User: The target is thioredoxin domain-containing protein 12-like isoform X1, from Psyllidae. I have two sequences, target first.
Target: MCLMMNIGCFVLFLSSVSSKQPNYARGFGDHLKWQLLDQGLTAAKESRKPIMAVFHKSWCGACRSLGPKVANSDKIAELSKHFELINVYDDEEPDDNKYFPDGSYIPRILFLDADGEVDRKIYNQKGSKEHKYFYYNAQSIVDSMQHAMQHYQADKEL
Starting binder: MLRGEGERVWRALESDDDEDAEEERFYLLFLFDKNRRKLERKIRSEELLEEVIDGIAAAYSRVRREARDLSREERRRLLEEAMRRIIERLR

Predicted complex (target, then binder):
Amino acid sequence: MCLMMNIGCFVLFLSSVSSKQPNYARGFGDHLKWQLLDQGLTAAKESRKPIMAVFHKSWCGACRSLGPKVANSDKIAELSKHFELINVYDDEEPDDNKYFPDGSYIPRILFLDADGEVDRKIYNQKGSKEHKYFYYNAQSIVDSMQHAMQHYQADKEL
Amino acid sequence: MLRGEGERVWRALESDDDEDAEEERFYLLFLFDKNRRKLERKIRSEELLEEVIDGIAAAYSRVRREARDLSREERRRLLEEAMRRIIERLR
């Protein structure tokens, strides 16, 4: 127990503890690598991975109900390795129309290409036609992640 | 400010093993959140908030009981209509 005694010991503890990165999951799964918008856009340009971006607000009951469904899905966790994950929370949401393809409702899950452009062809196909980017269960998110992977892979192989 | 009140709505909607029931609970919660600004302007008391939540729960139960033979999309429309009527009854 080296809690204690001197600056050298304290520094060693900080080195051991400081390996943990900030977590931007906000209820969407602490084990997943959620990133801020600008951070994730930069990362996608370098990795050439597609993006899955969740837009939500602290006051949103539907958002808080969706988070655990994402967090508890082993399939989403497996698929997430092929994506940059972006979590856009509250006032982090930019005032940019490209992030509102069919309205400003939340939660919204958007898929973007590696250059940060919204791919409108990837949406909840079993969901509301008026709110295409509204998801309410893990399986619909999995279906869209798989759709995005196929689309992205096809473009890369040209 | 109706911040956090979505959890009260969620808890008021009875859980069911039916996949359609879960979707419908989510959709009502989504509609409540979507109308948040309008509801904030009209709901000025805890008593009025309780009436709104009770109305949402009653509409959910009614659609579950009386509209089970309708398509998923038609049941969503009934939930939308019920939310609209609840809001219209507020001053």
Both the structures and the shifts in binding discussed here are computed; none has been measured. Take the starting binder as the current lead. Sort the F26L, K34E, R36K, A57L mutant into one of three bins: stronger binder, weaker binder, or no change.

Model: Weaker binder, by prediction, so the starting design remains the current lead. In that lead, F26 on helix 2 packs against the target's S65, L66, K69 and Y136. K34 hydrogen-bonds to the target's H131, and R36 lies against its W59. A57, on helix 3, has no steady target contact. The mutant's own placement isn't predicted reliably, so its new contacts can't be read. Leucine is smaller than phenylalanine and not aromatic, which may cost packing at 26, but four substitutions came together and none can be singled out.

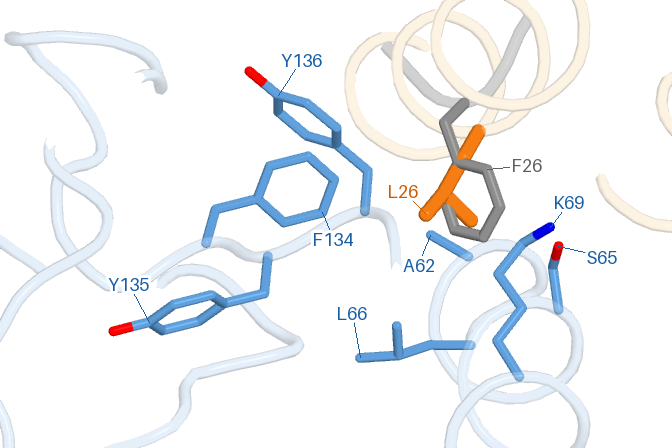
Binder F26L in close-up, old side chain gray and new one orange, with target residues A62, S65, L66, K69, F134, Y135 and Y136 in blue. In every panel, a dashed line is a polar contact in that particular model; only those that persist from model to model count as bonds in the text.

User: Next mutant: E7I, F26H, F30Y and K34G. Is this set likely to be harmful to binding?

Model: Yes, likely harmful, and the predicted loss is large; none of the four is kept. Before the change, E7 on helix 1 forms a salt bridge with the target's R64, and F30 on helix 2 sits among the target's Y105, I106, H131 and F134. F26 and K34 make the contacts already described. Isoleucine can't pair with R64's charge, and glycine has no side chain to reach H131, so lost contacts probably contribute. How much each substitution matters is unknown, and the model gives no dependable pose for the result.

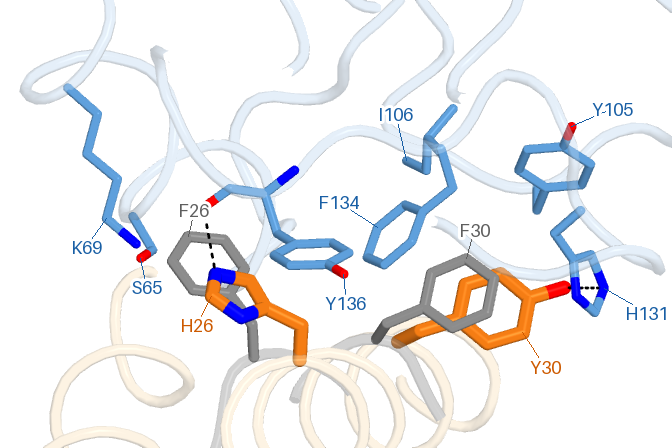
Binder F26H and F30Y in close-up, with target residues S65, K69, Y105, I106, H131, F134 and Y136.

User: Now a single substitution, K34D on helix 2. In which direction does it shift affinity for the target?

Model: Neither direction; affinity is predicted to stay about the same, and the current lead keeps K34. The lysine hydrogen-bonds to the target's H131. The aspartate, shorter and of opposite charge, only grazes H131 and the target's Y105. Since losing the hydrogen bond changes so little, that bond probably contributes little to the predicted binding.

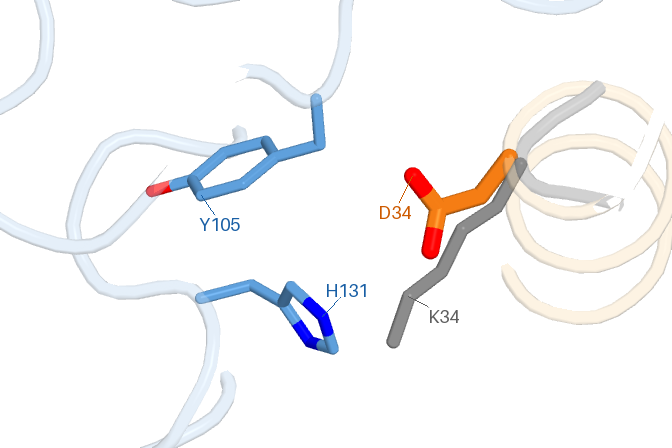
Binder K34D in close-up, with target residues Y105 and H131.

User: Take the F26M, K34Y, E73D, R76H mutant. Describe how it binds the target compared with the current lead.

Model: It is predicted to bind more tightly, so all four substitutions are carried forward. M26 covers the same target residues as F26 did: S65, L66, K69 and Y136. Y34 gives up the hydrogen bond to H131 and packs on Y105 and H131 instead. On helix 4, D73 gains a salt bridge with the target's K129, while H76 packs on and hydrogen-bonds to Y136, where R76 had only brushed K126, G127 and S128. The unchanged E23 shifts its hydrogen bond from Y136 to the target's N137. The new aromatic contacts may help, but the credit belongs to the set.

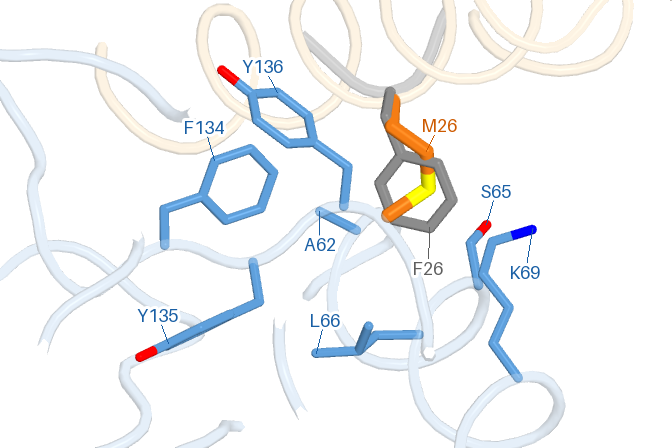
Binder F26M in close-up, with target residues A62, S65, L66, K69, F134, Y135 and Y136.

User: Were the binder to carry E23D as well, how would it fare against the target relative to this new lead?

Model: Likely better than the current lead, so D23 is carried forward. The glutamate on helix 2 packs on the target's Y136 and hydrogen-bonds to N137, and the aspartate is modelled doing both. Aspartate has the same charge on a shorter side chain, so it may simply fit this spot better. The listed contacts are identical, though, and don't themselves account for the gain.

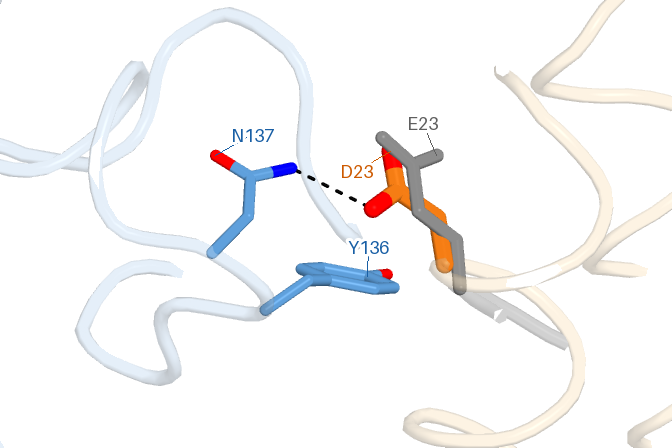
Binder E23D in close-up, with target residues Y136 and N137.

User: Compare the R68P mutant with the current lead: which binds the target more tightly?

Model: Neither; they look equivalent in the predictions, and R68 stays. This residue lies in a loop and has no steady target contact, either as arginine or as proline. A position that doesn't touch the target has little direct say in binding, which fits the flat result.

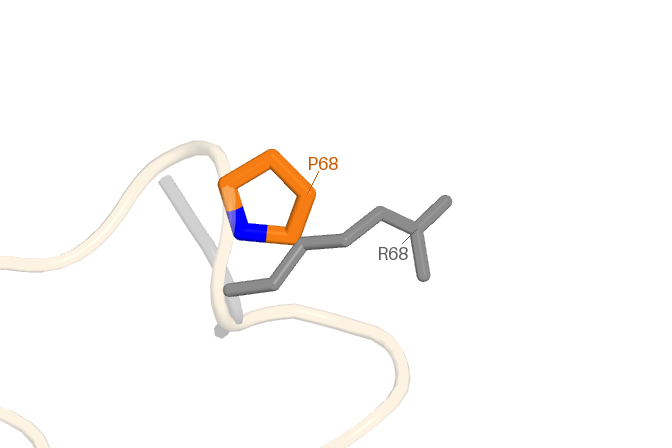
Binder R68P in close-up, with no target residue near enough to be drawn.

User: Sort L29D, on helix 2, into one of three bins: stronger binder, weaker binder, or no change.

Model: Weaker binder, with a large predicted drop, so L29 stays. The leucine packs on the target's G61 and A62. The aspartate is still modelled against the same two residues, so what changes is the character of the contact, not its location. A nonpolar side chain has been swapped for a charged one beside small residues whose side chains offer no charge to pair with, and that is the probable cause.

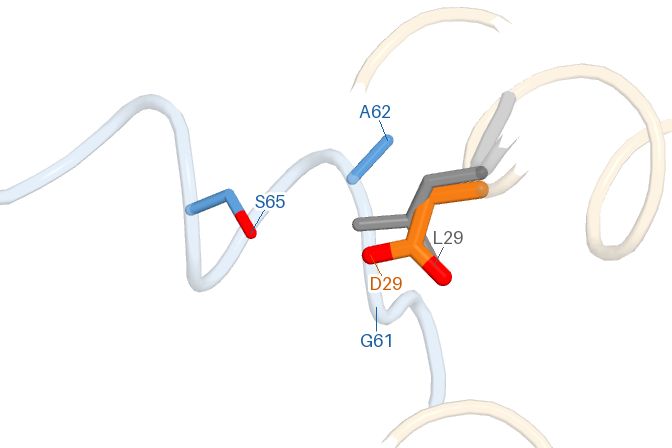
Binder L29D in close-up, with target residues G61, A62 and S65.

User: Is L78I, on helix 4, likely to be harmful to binding?

Model: No, likely neutral; the current lead keeps L78 all the same. Neither leucine nor isoleucine has a steady target contact here. The two are also close in size and equally nonpolar, so a small effect is unsurprising.

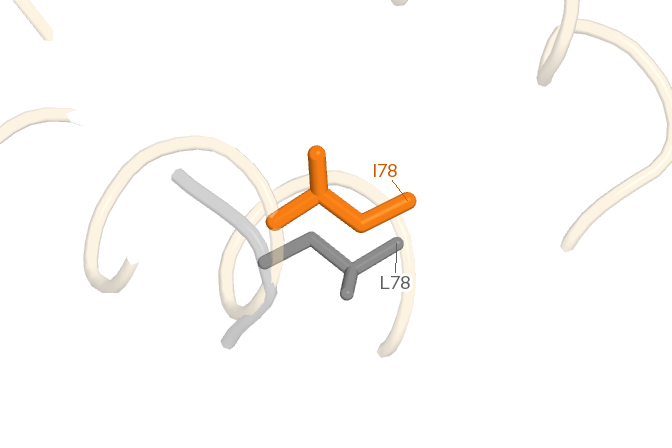
Binder L78I in close-up, with no target residue near enough to be drawn.

User: Next is F30T on helix 2. Predict the direction in which it shifts affinity for the target.

Model: Downward; affinity is expected to drop a long way, and F30 is retained. The phenylalanine packs on four target residues: Y105, I106, H131 and F134. Threonine is much smaller, partly polar and not aromatic, so it probably can't fill the same space. The mutant's pose is too uncertain to show what replaces those contacts. With only one substitution, the predicted loss can be traced to position 30.

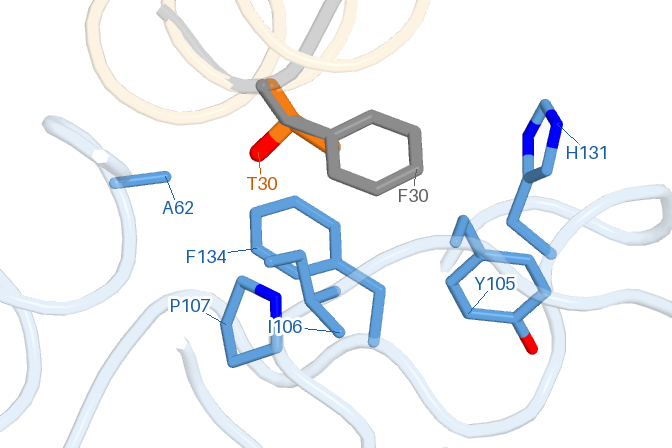
Binder F30T laid onto the earlier design's pose, with target residues A62, Y105, I106, P107, H131 and F134.

User: Now R3G, E22K, M26F and Y27H together. Describe how this mutant binds the target compared with the current lead.

Model: It is predicted to bind far more weakly, and the lead is unchanged. In that lead, R3, in a loop, packs on the target's W59, and E22 forms a salt bridge with K69. M26 covers S65, L66, K69 and Y136. Y27 hydrogen-bonds to the target's S128 and also packs on S128, F134 and Y136. E22K sets a positive charge near the target's positive K69, a likely source of repulsion, and R3G removes the side chain on W59. The shares can't be separated, and no trustworthy pose is available for the mutant.

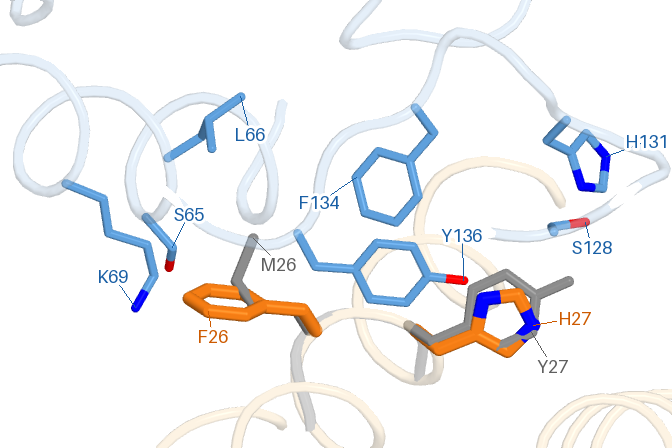
Binder M26F and Y27H laid onto the earlier design's pose, with target residues S65, L66, K69, S128, H131, F134 and Y136.

User: Were the binder to carry E7R, F30Y, D33E and D73N, how would it fare against the target relative to the current lead?

Model: Likely far worse, so none of these is adopted. F30 holds its four-residue contact, and D33 on helix 2 packs on the target's C60 and hydrogen-bonds to the backbone of G61 and A62. D73 has its salt bridge with K129, which neutral asparagine can't keep. E7 has no steady contact in this lead, although it paired with the target's R64 in the starting design. Losing the charge pair at 73 may hurt, but the set hides each substitution's share, and the mutant's interface can't be read with confidence.

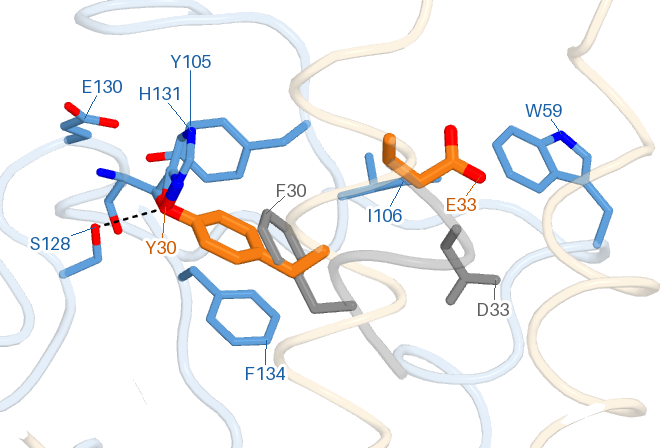
Binder F30Y and D33E in close-up, with target residues W59, Y105, I106, S128, E130, H131 and F134.

User: Compare the Y27V mutant with the current lead: which binds the target more tightly?

Model: The Y27V mutant, by a wide predicted margin, so V27 joins the lead. On its face this is surprising. The tyrosine's hydrogen bond to S128 disappears, V27 only skims the target's F134 and Y136, and D73 loses its salt bridge with K129. Elsewhere, W10 on helix 1 now packs on S65, E22 packs on K69, and D23 packs on N137. The smaller valine may let the binder settle closer at those points, but the contacts don't fully explain so large a gain.

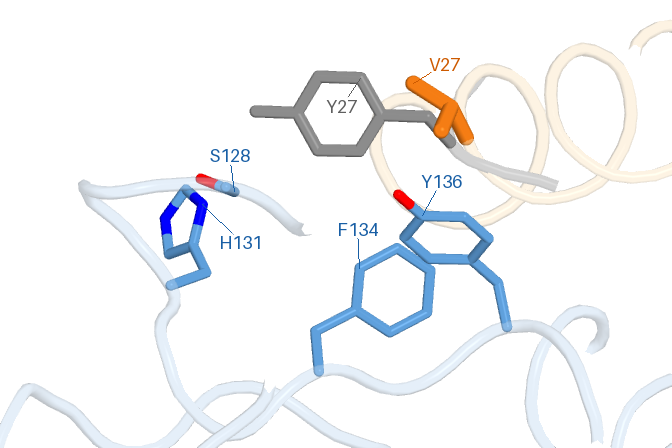
Binder Y27V in close-up, with target residues S128, H131, F134 and Y136.

User: Sort M26V into one of three bins: stronger binder, weaker binder, or no change.

Model: Weaker binder, with a large predicted loss, so M26 stays. In the current lead the methionine packs on the target's A62, S65, L66, K69 and Y136. Valine keeps A62, S65 and Y136 but loses L66 and K69, and W10's contact with S65 goes too. Both side chains are nonpolar, so the likely problem is size: valine is too short to cover the whole patch.

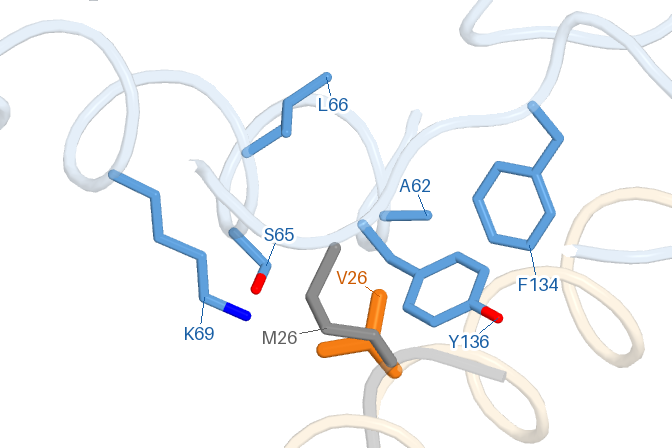
Binder M26V in close-up, with target residues A62, S65, L66, K69, F134 and Y136.

User: Is the combination R3L, F30M, Y34R, E80Q likely to be harmful to binding?

Model: Yes, likely harmful, and severely; the lead stands. L3 still packs on W59. M30 keeps the target's H131 and F134 but loses Y105 and I106. Y34 had packed on Y105 and H131, whereas R34 scarcely meets H131. At 80, on helix 4, a faint contact with S128 becomes a faint one with E130 and H131. E22 and M26 also stop packing on K69, and D23 on N137. The thinner nonpolar and aromatic contact around Y105 is a reasonable suspect, though the substitutions were not tested apart.

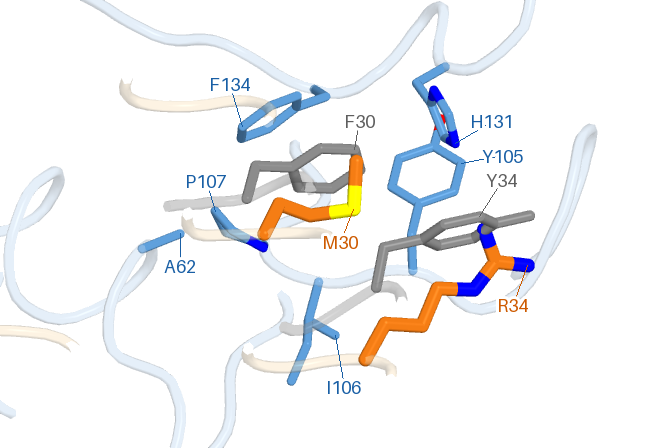
Binder F30M and Y34R in close-up, with target residues A62, Y105, I106, P107, H131 and F134.

User: Next, D33L on helix 2. In which direction does it shift affinity for the target?

Model: Downward, and steeply, according to the predictions; D33 is kept. The aspartate's side chain hydrogen-bonds to the backbone of the target's G61 and A62. Leucine's side chain can't form hydrogen bonds, so that link must go, which is the probable reason for the drop. The mutant's pose is too unsure to say more.

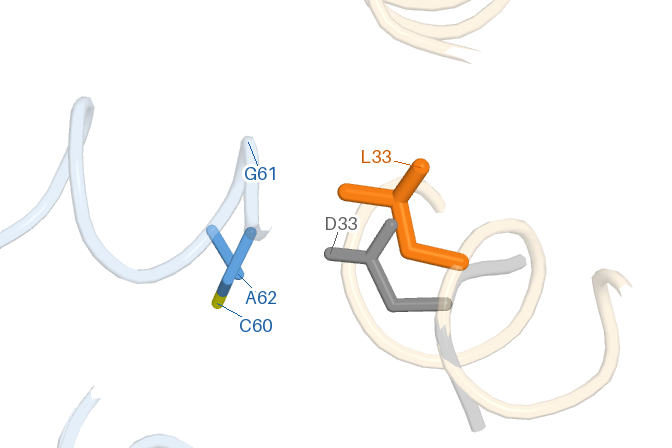
Binder D33L in close-up, with target residues C60, G61 and A62.

User: Describe how the F30R mutant binds the target compared with the current lead.

Model: It is predicted to bind far more weakly, so F30 remains. The phenylalanine sits against the target's Y105, I106, H131 and F134. Arginine is long enough to reach out but carries a charge, which probably suits this largely aromatic and nonpolar pocket poorly. No reliable placement is available for the mutant.

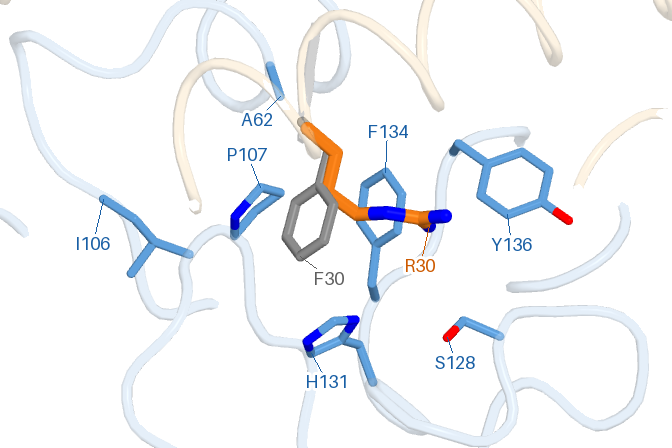
Binder F30R laid onto the earlier design's pose, with target residues A62, I106, P107, S128, H131, F134 and Y136.

User: Were the binder to carry Y34L, how would it fare against the target relative to the current lead?

Model: Likely on par with it, so Y34 stays in place. The tyrosine packs on the target's Y105 and H131; the leucine keeps H131 and drops Y105. Some nonpolar contact survives, which may be why the prediction hardly moves.

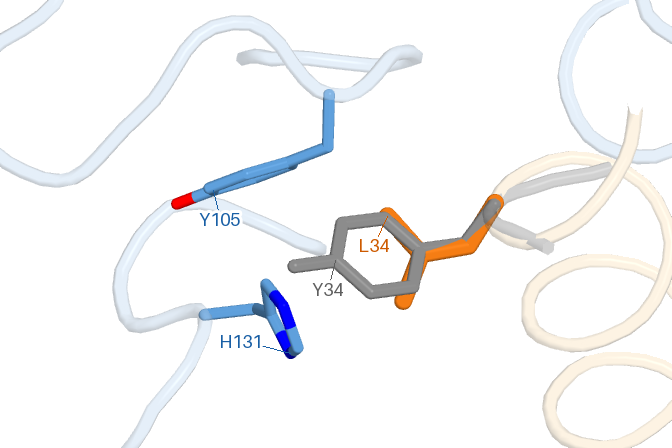
Binder Y34L in close-up, with target residues Y105 and H131.

User: Which design is best overall?

Model: The lead that took up Y27V. It carries six substitutions relative to the start, E23D, F26M, Y27V, K34Y, E73D and R76H, and is predicted to bind far more tightly than the starting design.
Final binder: MLRGEGERVWRALESDDDEDAEDERMVLLFLFDYNRRKLERKIRSEELLEEVIDGIAAAYSRVRREARDLSRDERHRLLEEAMRRIIERLR

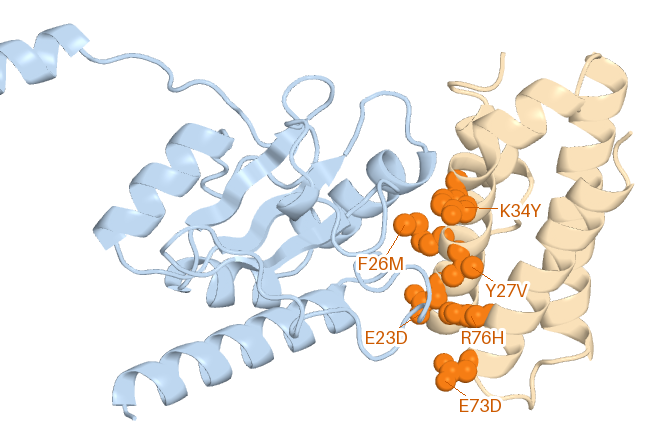
The whole final complex, target pale blue and binder pale orange, with the side chains that differ from the start as orange spheres.

User: What does this target want from a binder?

Model: The predictions favor a helix 2 that presents a nonpolar face with acidic residues at chosen points. Position 30 wants phenylalanine against Y105, I106, H131 and F134: threonine and arginine each fail alone, while tyrosine and methionine appear only in losing sets. Position 26 wants a long nonpolar side chain over L66 and K69. Methionine serves, and valine falls short. Position 29 wants leucine on G61 and A62, not a charge.

Position 33 wants aspartate for the backbone of G61 and A62; leucine fails there, and glutamate was tried only in a losing group. At 23, aspartate is favored over glutamate, and at 27, valine over tyrosine, for reasons the contacts leave partly open. Position 34 is forgiving: lysine and aspartate came out level in the starting design, as did tyrosine and leucine later.

Acidic residues at 7 and 22 face the target's R64 and K69, and arginines at 3 and 36 lie on W59. Keeping them is sensible, but their replacements were tested only in groups. Avoid shrinking or charging the nonpolar contacts at 26, 29 and 30, and don't expect much from positions such as 68 and 78 that never reach the target.